Researcher: Which surface of the target, a thiol-disulfide isomerase/thioredoxin from Bacilli, does this 78-residue minibinder cover?

Target sequence: MRTFEELQTIEAVDSFITSHVLSFVYISRTGCSVCHALLPQVGELMEKFPEIRLAHVNSAEVEEVAERFTVFSVPALLLFVEGKEYLREARAVHMSLFEEKLQKIYEGYMN

Starting binder: QPNMDFETAERQMREFYGFNLSEGEKEIVRQRLREFLARVAAQEDDLTPAEREARLREQWAEFVILVSLEIRRRRRQQ

Folding the sequences together gives this model.
Amino acid sequence: MRTFEELQTIEAVDSFITSHVLSFVYISRTGCSVCHALLPQVGELMEKFPEIRLAHVNSAEVEEVAERFTVFSVPALLLFVEGKEYLREARAVHMSLFEEKLQKIYEGYMN
Amino acid sequence: QPNMDFETAERQMREFYGFNLSEGEKEIVRQRLREFLARVAAQEDDLTPAEREARLREQWAEFVILVSLEIRRRRRQQ
């Protein structure tokens, strides 16, 4: 299972997205049991995509992420390619569909 | 539902993915658009009009994503 870099400020989030070619941000919130249950599943999935840098943000600690990324429900799964958002899933995440979309983007960029 | 034409693709690539396409890159996008439209036109299904419209929206969004990634890949290689 891959681990996530913990980001604690909006500046760290923006820096993470801009300093990596492929970056993934998992947004949770304190008290979200679905977020807690899903995170290890995402970490396992991301073993298939080793070039994607992984980060986690708690929106209760970094409240700016809601407006900055237009995220009003959690969990939120955001993929960035060269600093631009290419994939977004939120709230009721369908893991097999998310993996399918992620595979197409990863292969489309890497190959 | 957006028009599935070059002007719409170019605008969406600019607005969502930050592209200002060169003339050579525009020609690549035009070629991929022709291929996409041919695939869509050849599709056979039993969908309702509403279901078909929803599928076309998804297929269009995917097309814009994939062609933008092709352009990024080509720029990285050059």
């Amino acid at each position: 299972m891959r681990t996530f870099e913990e980001l604690q400020t909006i500046e760290a989030v923006d820096s993470f997205i801009t300093s990596h070619v492929l970056s993934f941000v998992y947004i949770s919130r304190t008290g979200c049991s679905v977020c807690h249950a899903l995170l290890p599943q995402v970490g396992e999935l991301m073993e298939k995509f080793p070039e994607i840098r992984l980060a986690h943000v708690n929106s209760a600690e970094v409240e700016e992420v809601a407006e900055r990324f237009t995220v009003f429900s959690v969990p939120a799964l955001l993929l960035f390619v060269e600093g631009k958002e290419y994939l977004r899933e939120a709230r009721a995440v369908h893991m097999s569909l998310f993996e399918e979309k992620l595979q197409k983007i990863y292969e489309g960029y890497m190959n | 539902q957006p028009n599935m034409d070059f002007e719409t693709a170019e605008r969406q690539m600019r607005e969502f993915y930050g592209f200002n396409l060169s003339e050579g890159e525009k020609e690549i996008v035009r070629q991929r658009l022709r291929e996409f439209l041919a695939r869509v036109a050849a599709q056979e299904d039993d969908l309702t009009p509403a279901e078909r419209e929803a599928r076309l929206r998804e297929q269009w969004a995917e097309f814009v994503i994939l062609v933008s990634l092709e352009i990024r890949r080509r720029r990285r290689q050059q």

Modeller: It covers a strand and loop bearing the target's V81, E82, K84, E85 and Y86, and the neighbouring helix and tail from K104 to N111. The binder's third helix makes most of the contact, with help from its first. The structures and every shift in binding described here come from computation, not measurement.

Researcher: Assume R to L at position 72 is introduced in the binder's third helix, where R72 forms a salt bridge with the target's E82, hydrogen-bonds to Y86 and rests on Y109. Is binding predicted to drop?

Modeller: No, it's predicted to rise, and this candidate becomes the incumbent, the design that further changes build on. L72 lies against E82 and Y109. The arginine's polar bonds go, as does the hydrogen bond from the binder's S68 to Y86, so a compact hydrophobic group probably suits this partly aromatic spot better.

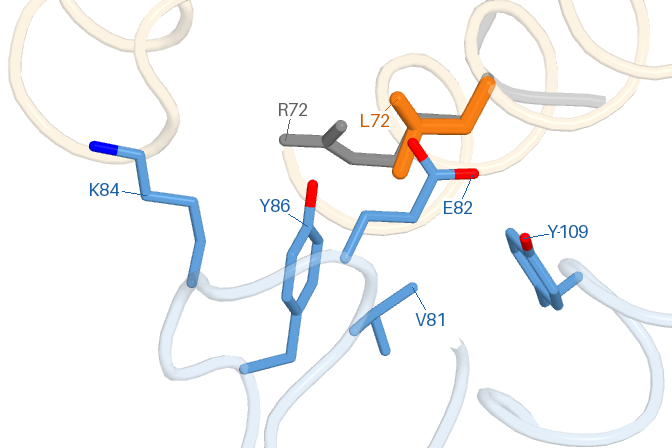
R to L at binder position 72, with the old side chain gray, the new one orange and target residues V81, E82, K84, Y86 and Y109 blue. Throughout, dashed lines are the polar contacts of just the one model drawn; a bond that most other predictions lack is treated as absent in the text.

Researcher: One helical turn along, R76 leans on the target's Y109 and hydrogen-bonds to it. Does predicted binding survive R to V at position 76?

Modeller: No, it weakens sharply, and no reliable bound arrangement emerges. Valine probably lacks the reach, and its side chain cannot donate that bond. R76 stays.

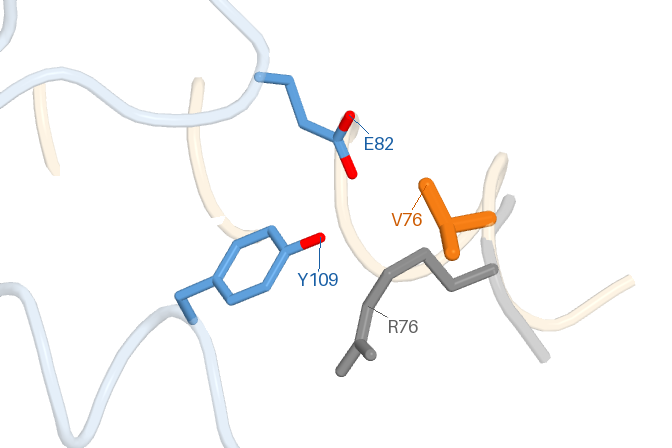
R to V at binder position 76, with target E82 and Y109.

Researcher: In the binder's first helix, F16 only grazes the target's K84. Does F to L at position 16 undermine what the incumbent does well?

Modeller: No, it builds on it with a large predicted gain, and L16 is carried forward. Leucine also just grazes K84, so the contacts don't explain the improvement.

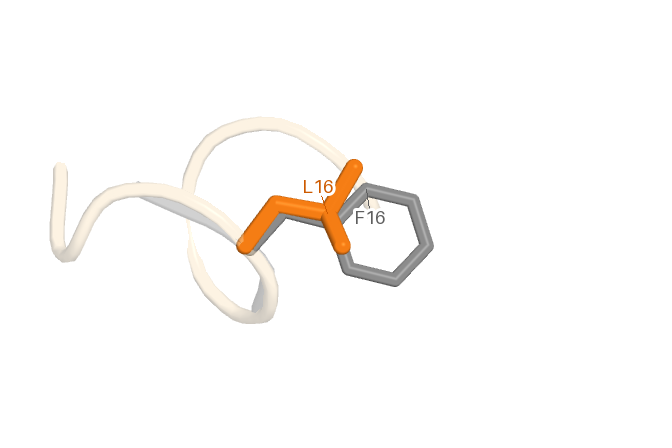
F to L at binder position 16, with no target residue close enough to draw.

Researcher: Its neighbour Y17 rests against the target's Y86. Would Y to M at position 17 make binding weaker or stronger?

Modeller: Probably neither; the predictions are roughly equal, and Y17 stays. M17 merely brushes K84 and Y86, and the binder's S68 leaves Y86. However, the binder's L16, I65 and L66 settle against Y86, I105 and K104 respectively, which may compensate.

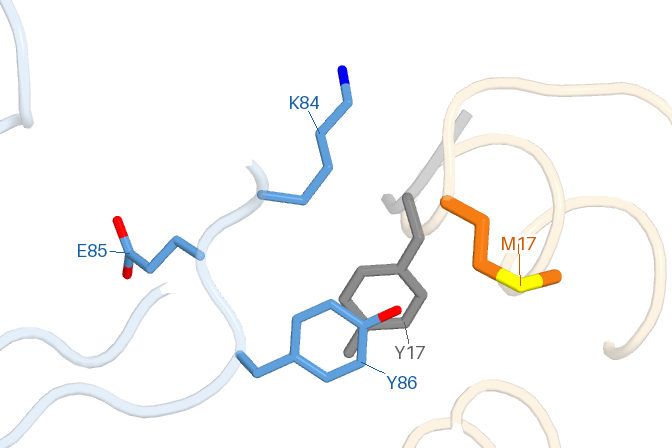
Y to M at binder position 17, with target K84, E85 and Y86.

Researcher: The binder's Q1 sits in a loop with no lasting target contact. How would you characterise the impact of Q to S at position 1?

Modeller: The modelled bound state is about as stable as before, and the incumbent stands. Serine doesn't engage the target either, which is presumably why.

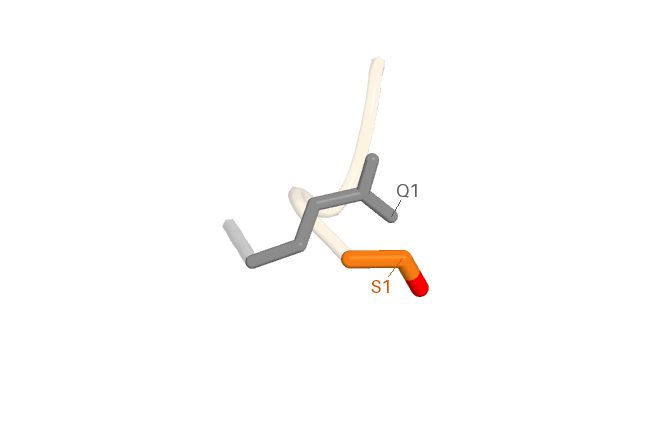
Q to S at binder position 1, with no target residue close enough to draw.

Researcher: Assume Y to K at position 17 replaces the tyrosine lying on the target's Y86. Is binding predicted to drop?

Modeller: Yes, it's predicted to drop steeply, so Y17 remains. K17 still touches Y86 and hydrogen-bonds to the backbone of the target's E85. The binder's E62 gains packing against K104, while its R73 loses a bond to the N111 backbone. Since methionine is tolerated, the trouble may be positive charge near the target's K84 rather than the missing ring.

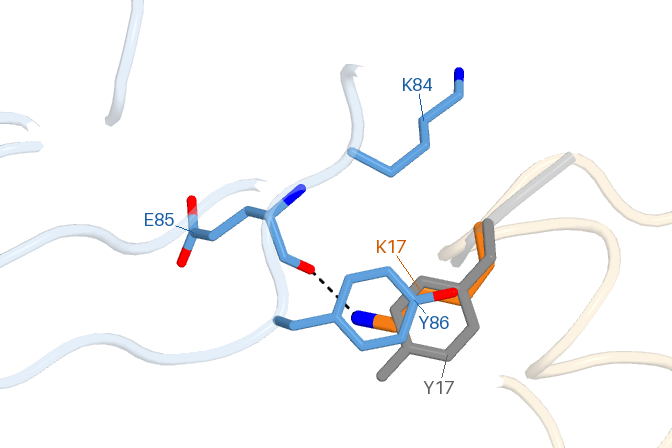
Y to K at binder position 17, with target K84, E85 and Y86.

Researcher: In the third helix, I65 lightly touches the target's Y86 and I105. Does binding come through I to F at position 65 intact?

Modeller: No, predicted binding weakens greatly, and the candidate has no convincing placement on the target. A rigid ring may be too bulky between those residues. I65 is kept.

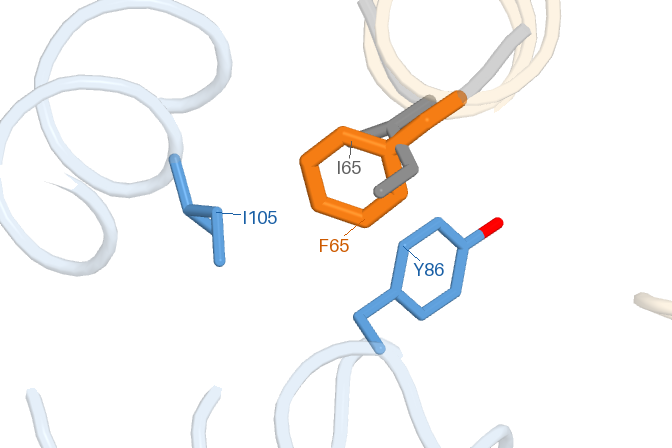
I to F at binder position 65, with target Y86 and I105.

Researcher: On the same helix, L69 nestles among the target's V81, Y86, I105 and Y109. Does L to V at position 69 undermine that fit?

Modeller: No, predicted binding improves greatly, making this the incumbent. V69 contacts Y86, G108 and Y109. The binder's I65 now presses on I105, and its L66 on K104 and I105, although its R73 loses a hydrogen bond to the N111 backbone. The shorter side chain probably lets the helix seat more closely.

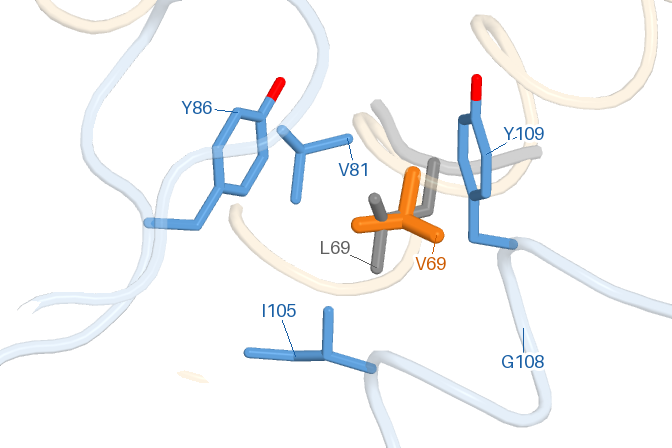
L to V at binder position 69, with target V81, Y86, I105, G108 and Y109.

Researcher: In this incumbent, Y17 still lies on the target's Y86. Would a candidate with Y to Q at position 17 bind more weakly or more strongly?

Modeller: About equally, by prediction, so Y17 is retained. Q17 touches K84 and Y86 and hydrogen-bonds to Y86 and the E82 backbone. The binder's L16 and I65 gain contact with Y86, while its L72 loses V81. These exchanges seem to balance out.

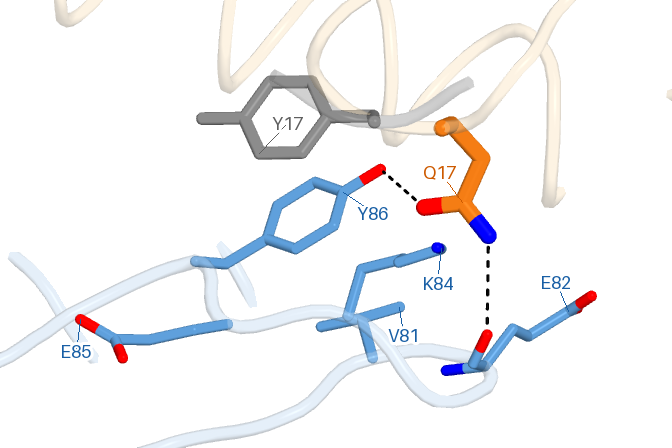
Y to Q at binder position 17, with target V81, E82, K84, E85 and Y86.

Researcher: L66, in the third helix, sits against the target's K104 and I105. What does L to W at position 66 do to the bound state?

Modeller: It is predicted to be strongly destabilised, and L66 stays. W66 keeps K104 but not I105, and the binder's E62 loses its salt bridge to K104. The binder's R76 and Q77 gain hydrogen bonds to the backbones of M110 and N111 respectively. The large ring may shift the helix at a cost those bonds cannot repay.

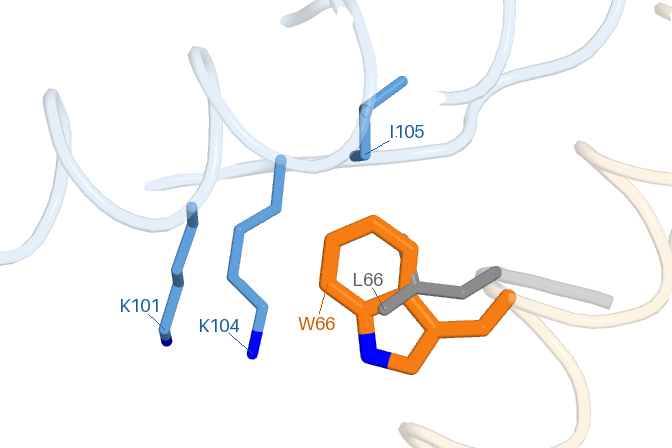
L to W at binder position 66, with target K101, K104 and I105.

Researcher: Further along, R73 hydrogen-bonds to the backbone of the target's G108 and lies against Y109 and N111. Assume R to Y at position 73 is introduced. Is binding expected to fall?

Modeller: Yes, it's expected to fall a long way, so R73 is kept. Y73 touches N111 and bonds to its backbone, but gives up G108 and Y109. Arginine probably suits the exposed carbonyls at the end of the target's helix better.

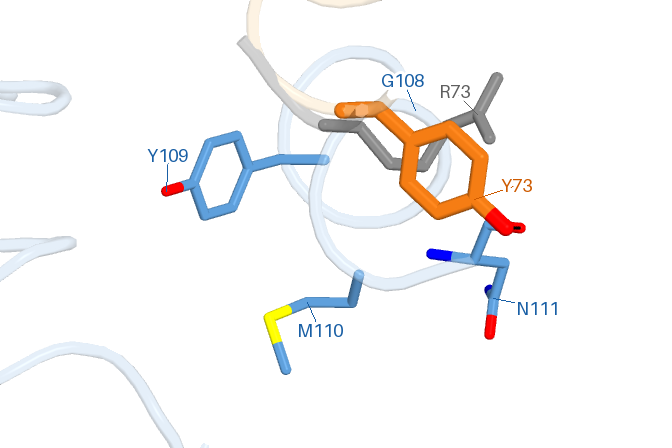
R to Y at binder position 73, with target G108, Y109, M110 and N111.

Researcher: Take that same arginine, with its contacts to the target's G108, Y109 and N111. Does binding survive R to P at position 73?

Modeller: No, it weakens severely in the prediction, leaving no dependable complex, and the incumbent holds. Like tyrosine, proline removes the charged group, and it may also distort the binder's helix.

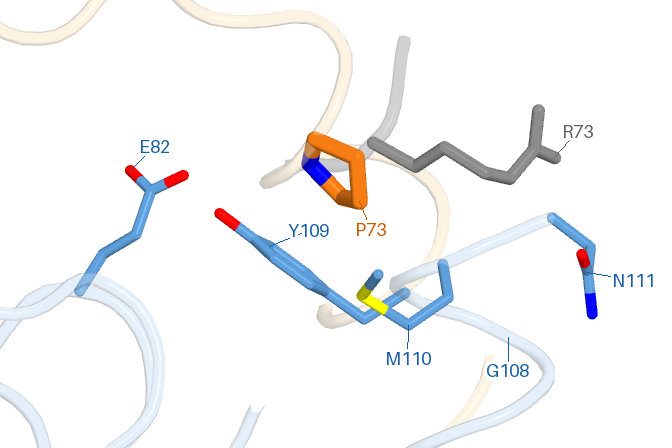
R to P at binder position 73, laid onto the earlier design's pose, with target E82, G108, Y109, M110 and N111.

Researcher: The binder's R76 rests on the target's Y109 and bonds to its backbone. Does R to Y at position 76 undermine the incumbent's hold?

Modeller: Yes, the predicted loss is large, with no trustworthy docking, so R76 remains. As both valine and tyrosine fare poorly, bulk alone seems insufficient. Arginine's flexible reach and charged, hydrogen-bonding tip probably matter.

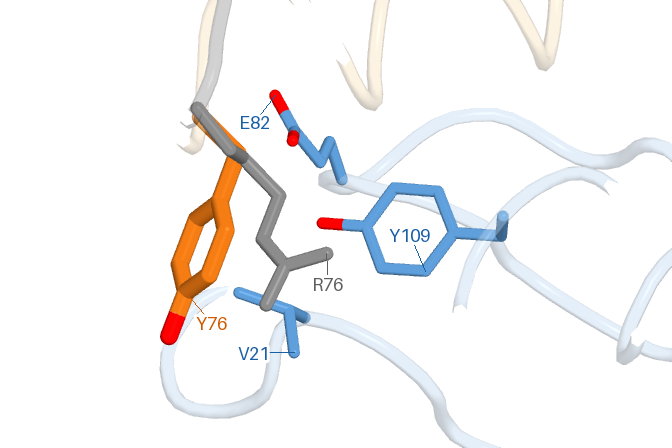
R to Y at binder position 76, laid onto the earlier design's pose, with target V21, E82 and Y109.

Researcher: Back in the first helix, L16 only skims the target's K84. Would L to E at position 16 give weaker or stronger binding?

Modeller: Probably neither; computed binding is roughly equal, and L16 stays. E16 also skims K84, without a salt bridge. Since these unlike residues do similarly well, the earlier gain may come from removing phenylalanine's ring.

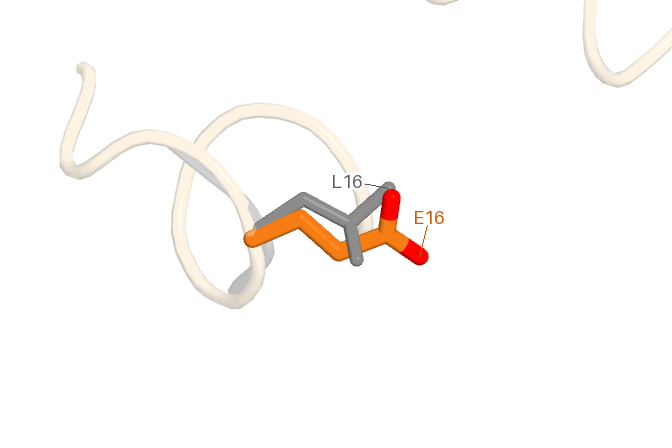
L to E at binder position 16, with no target residue close enough to draw.

Researcher: E62, in the third helix, lies against the target's K104 and forms a salt bridge with it. How would you characterise the impact of E to A at position 62?

Modeller: The modelled bound state is heavily destabilised, and the binder's placement becomes uncertain. Alanine has neither the charge nor the length to pair with K104, suggesting that this pairing anchors the helix. E62 is retained.

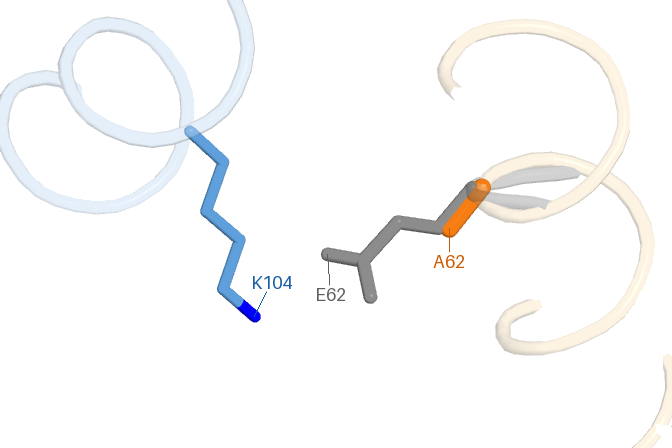
E to A at binder position 62, laid onto the earlier design's pose, with target K104.

Researcher: Earlier in that helix, Q59 has no persistent contact with the target. Assume Q to E at position 59 is introduced. Is binding predicted to drop?

Modeller: No, it's predicted to stay level, and the change is not adopted. E59 finds no regular partner either, so its charge probably sits too far away to matter.

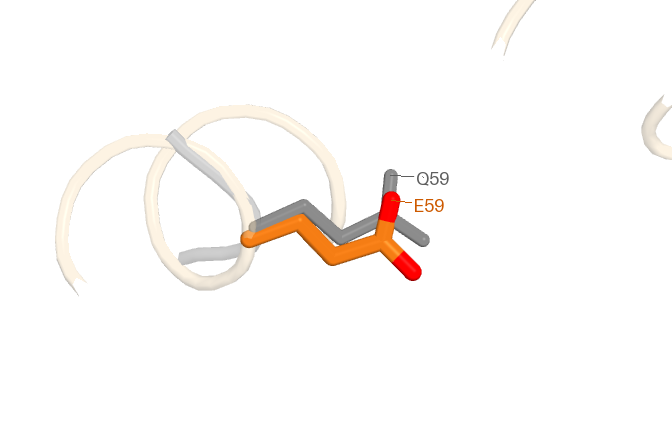
Q to E at binder position 59, with no target residue close enough to draw.

Researcher: T48 lies in a binder loop without sustained target contact. Does binding survive T to S at position 48 intact?

Modeller: Yes, predicted binding is intact but no better, so T48 stays. Serine likewise sits off the interface, where losing a methyl group presumably costs little.

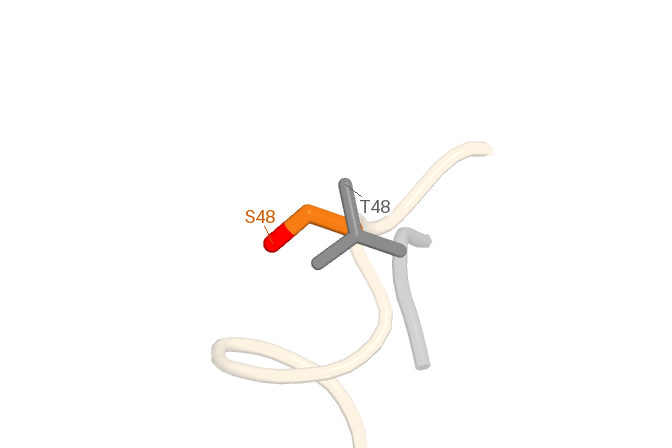
T to S at binder position 48, with no target residue close enough to draw.

Researcher: F19, in the loop after the binder's first helix, makes glancing contact with the target's Y86. Does F to V at position 19 undermine the incumbent?

Modeller: No, it keeps pace in the prediction, and F19 remains. V19 touches Y86 just as faintly, and the binder's L72 loses contact with V81. Neither that contact nor the ring at position 19 appears essential.

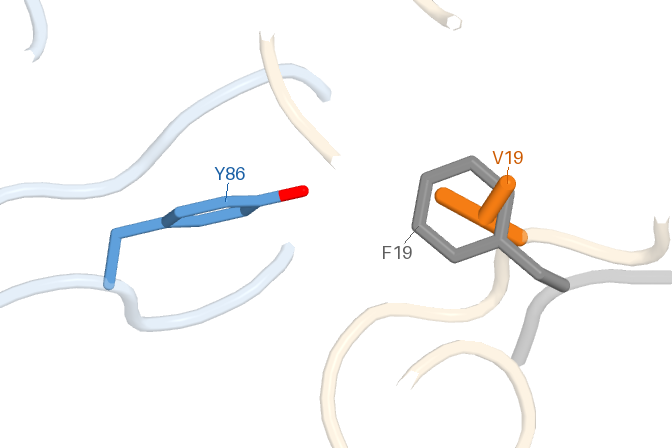
F to V at binder position 19, with target Y86.

Researcher: Which design comes out best overall?

Modeller: The one combining R to L at position 72, F to L at position 16 and L to V at position 69. It is predicted to bind far better than the start, with a confidently modelled interface.

Its sequence: QPNMDFETAERQMRELYGFNLSEGEKEIVRQRLREFLARVAAQEDDLTPAEREARLREQWAEFVILVSVEILRRRRQQ

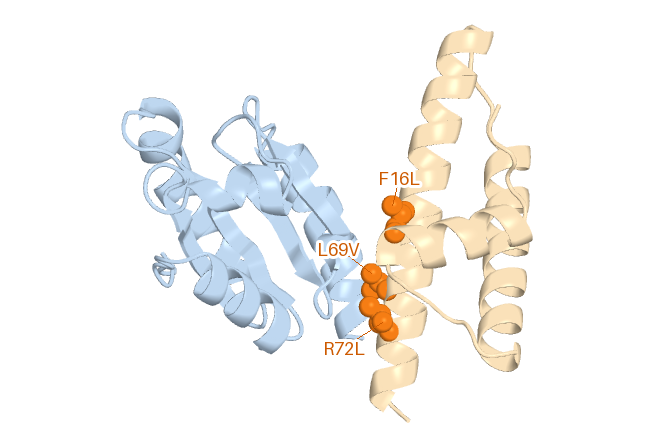
The whole final complex, with the target pale blue, the binder pale orange and side chains that differ from the start as orange spheres.

Researcher: What does this target want from a binder?

Modeller: The predictions favor a helix with modestly sized hydrophobic side chains in the middle of its binding face. The binder's I65 and L66 meet the target's I105, while V69 and L72 cover Y86 and Y109, with S68 also against Y86. Charged residues flank this patch: an acidic one at binder position 62 pairs with the target's K104, and arginines at 73 and 76 bond to the backbone of G108 and Y109.

The first helix allows more variety. Position 17, beside the target's Y86, accepts tyrosine, methionine or glutamine, and position 16 does as well with glutamate as with leucine. The changes at 1, 19, 48 and 59 make little predicted difference.

The predictions argue against phenylalanine at 16, lysine at 17, large aromatic rings at 65 or 66, and giving up E62, R73 or R76. In the central patch, they favor valine over leucine at 69, and leucine over arginine at 72, even at the cost of a salt bridge.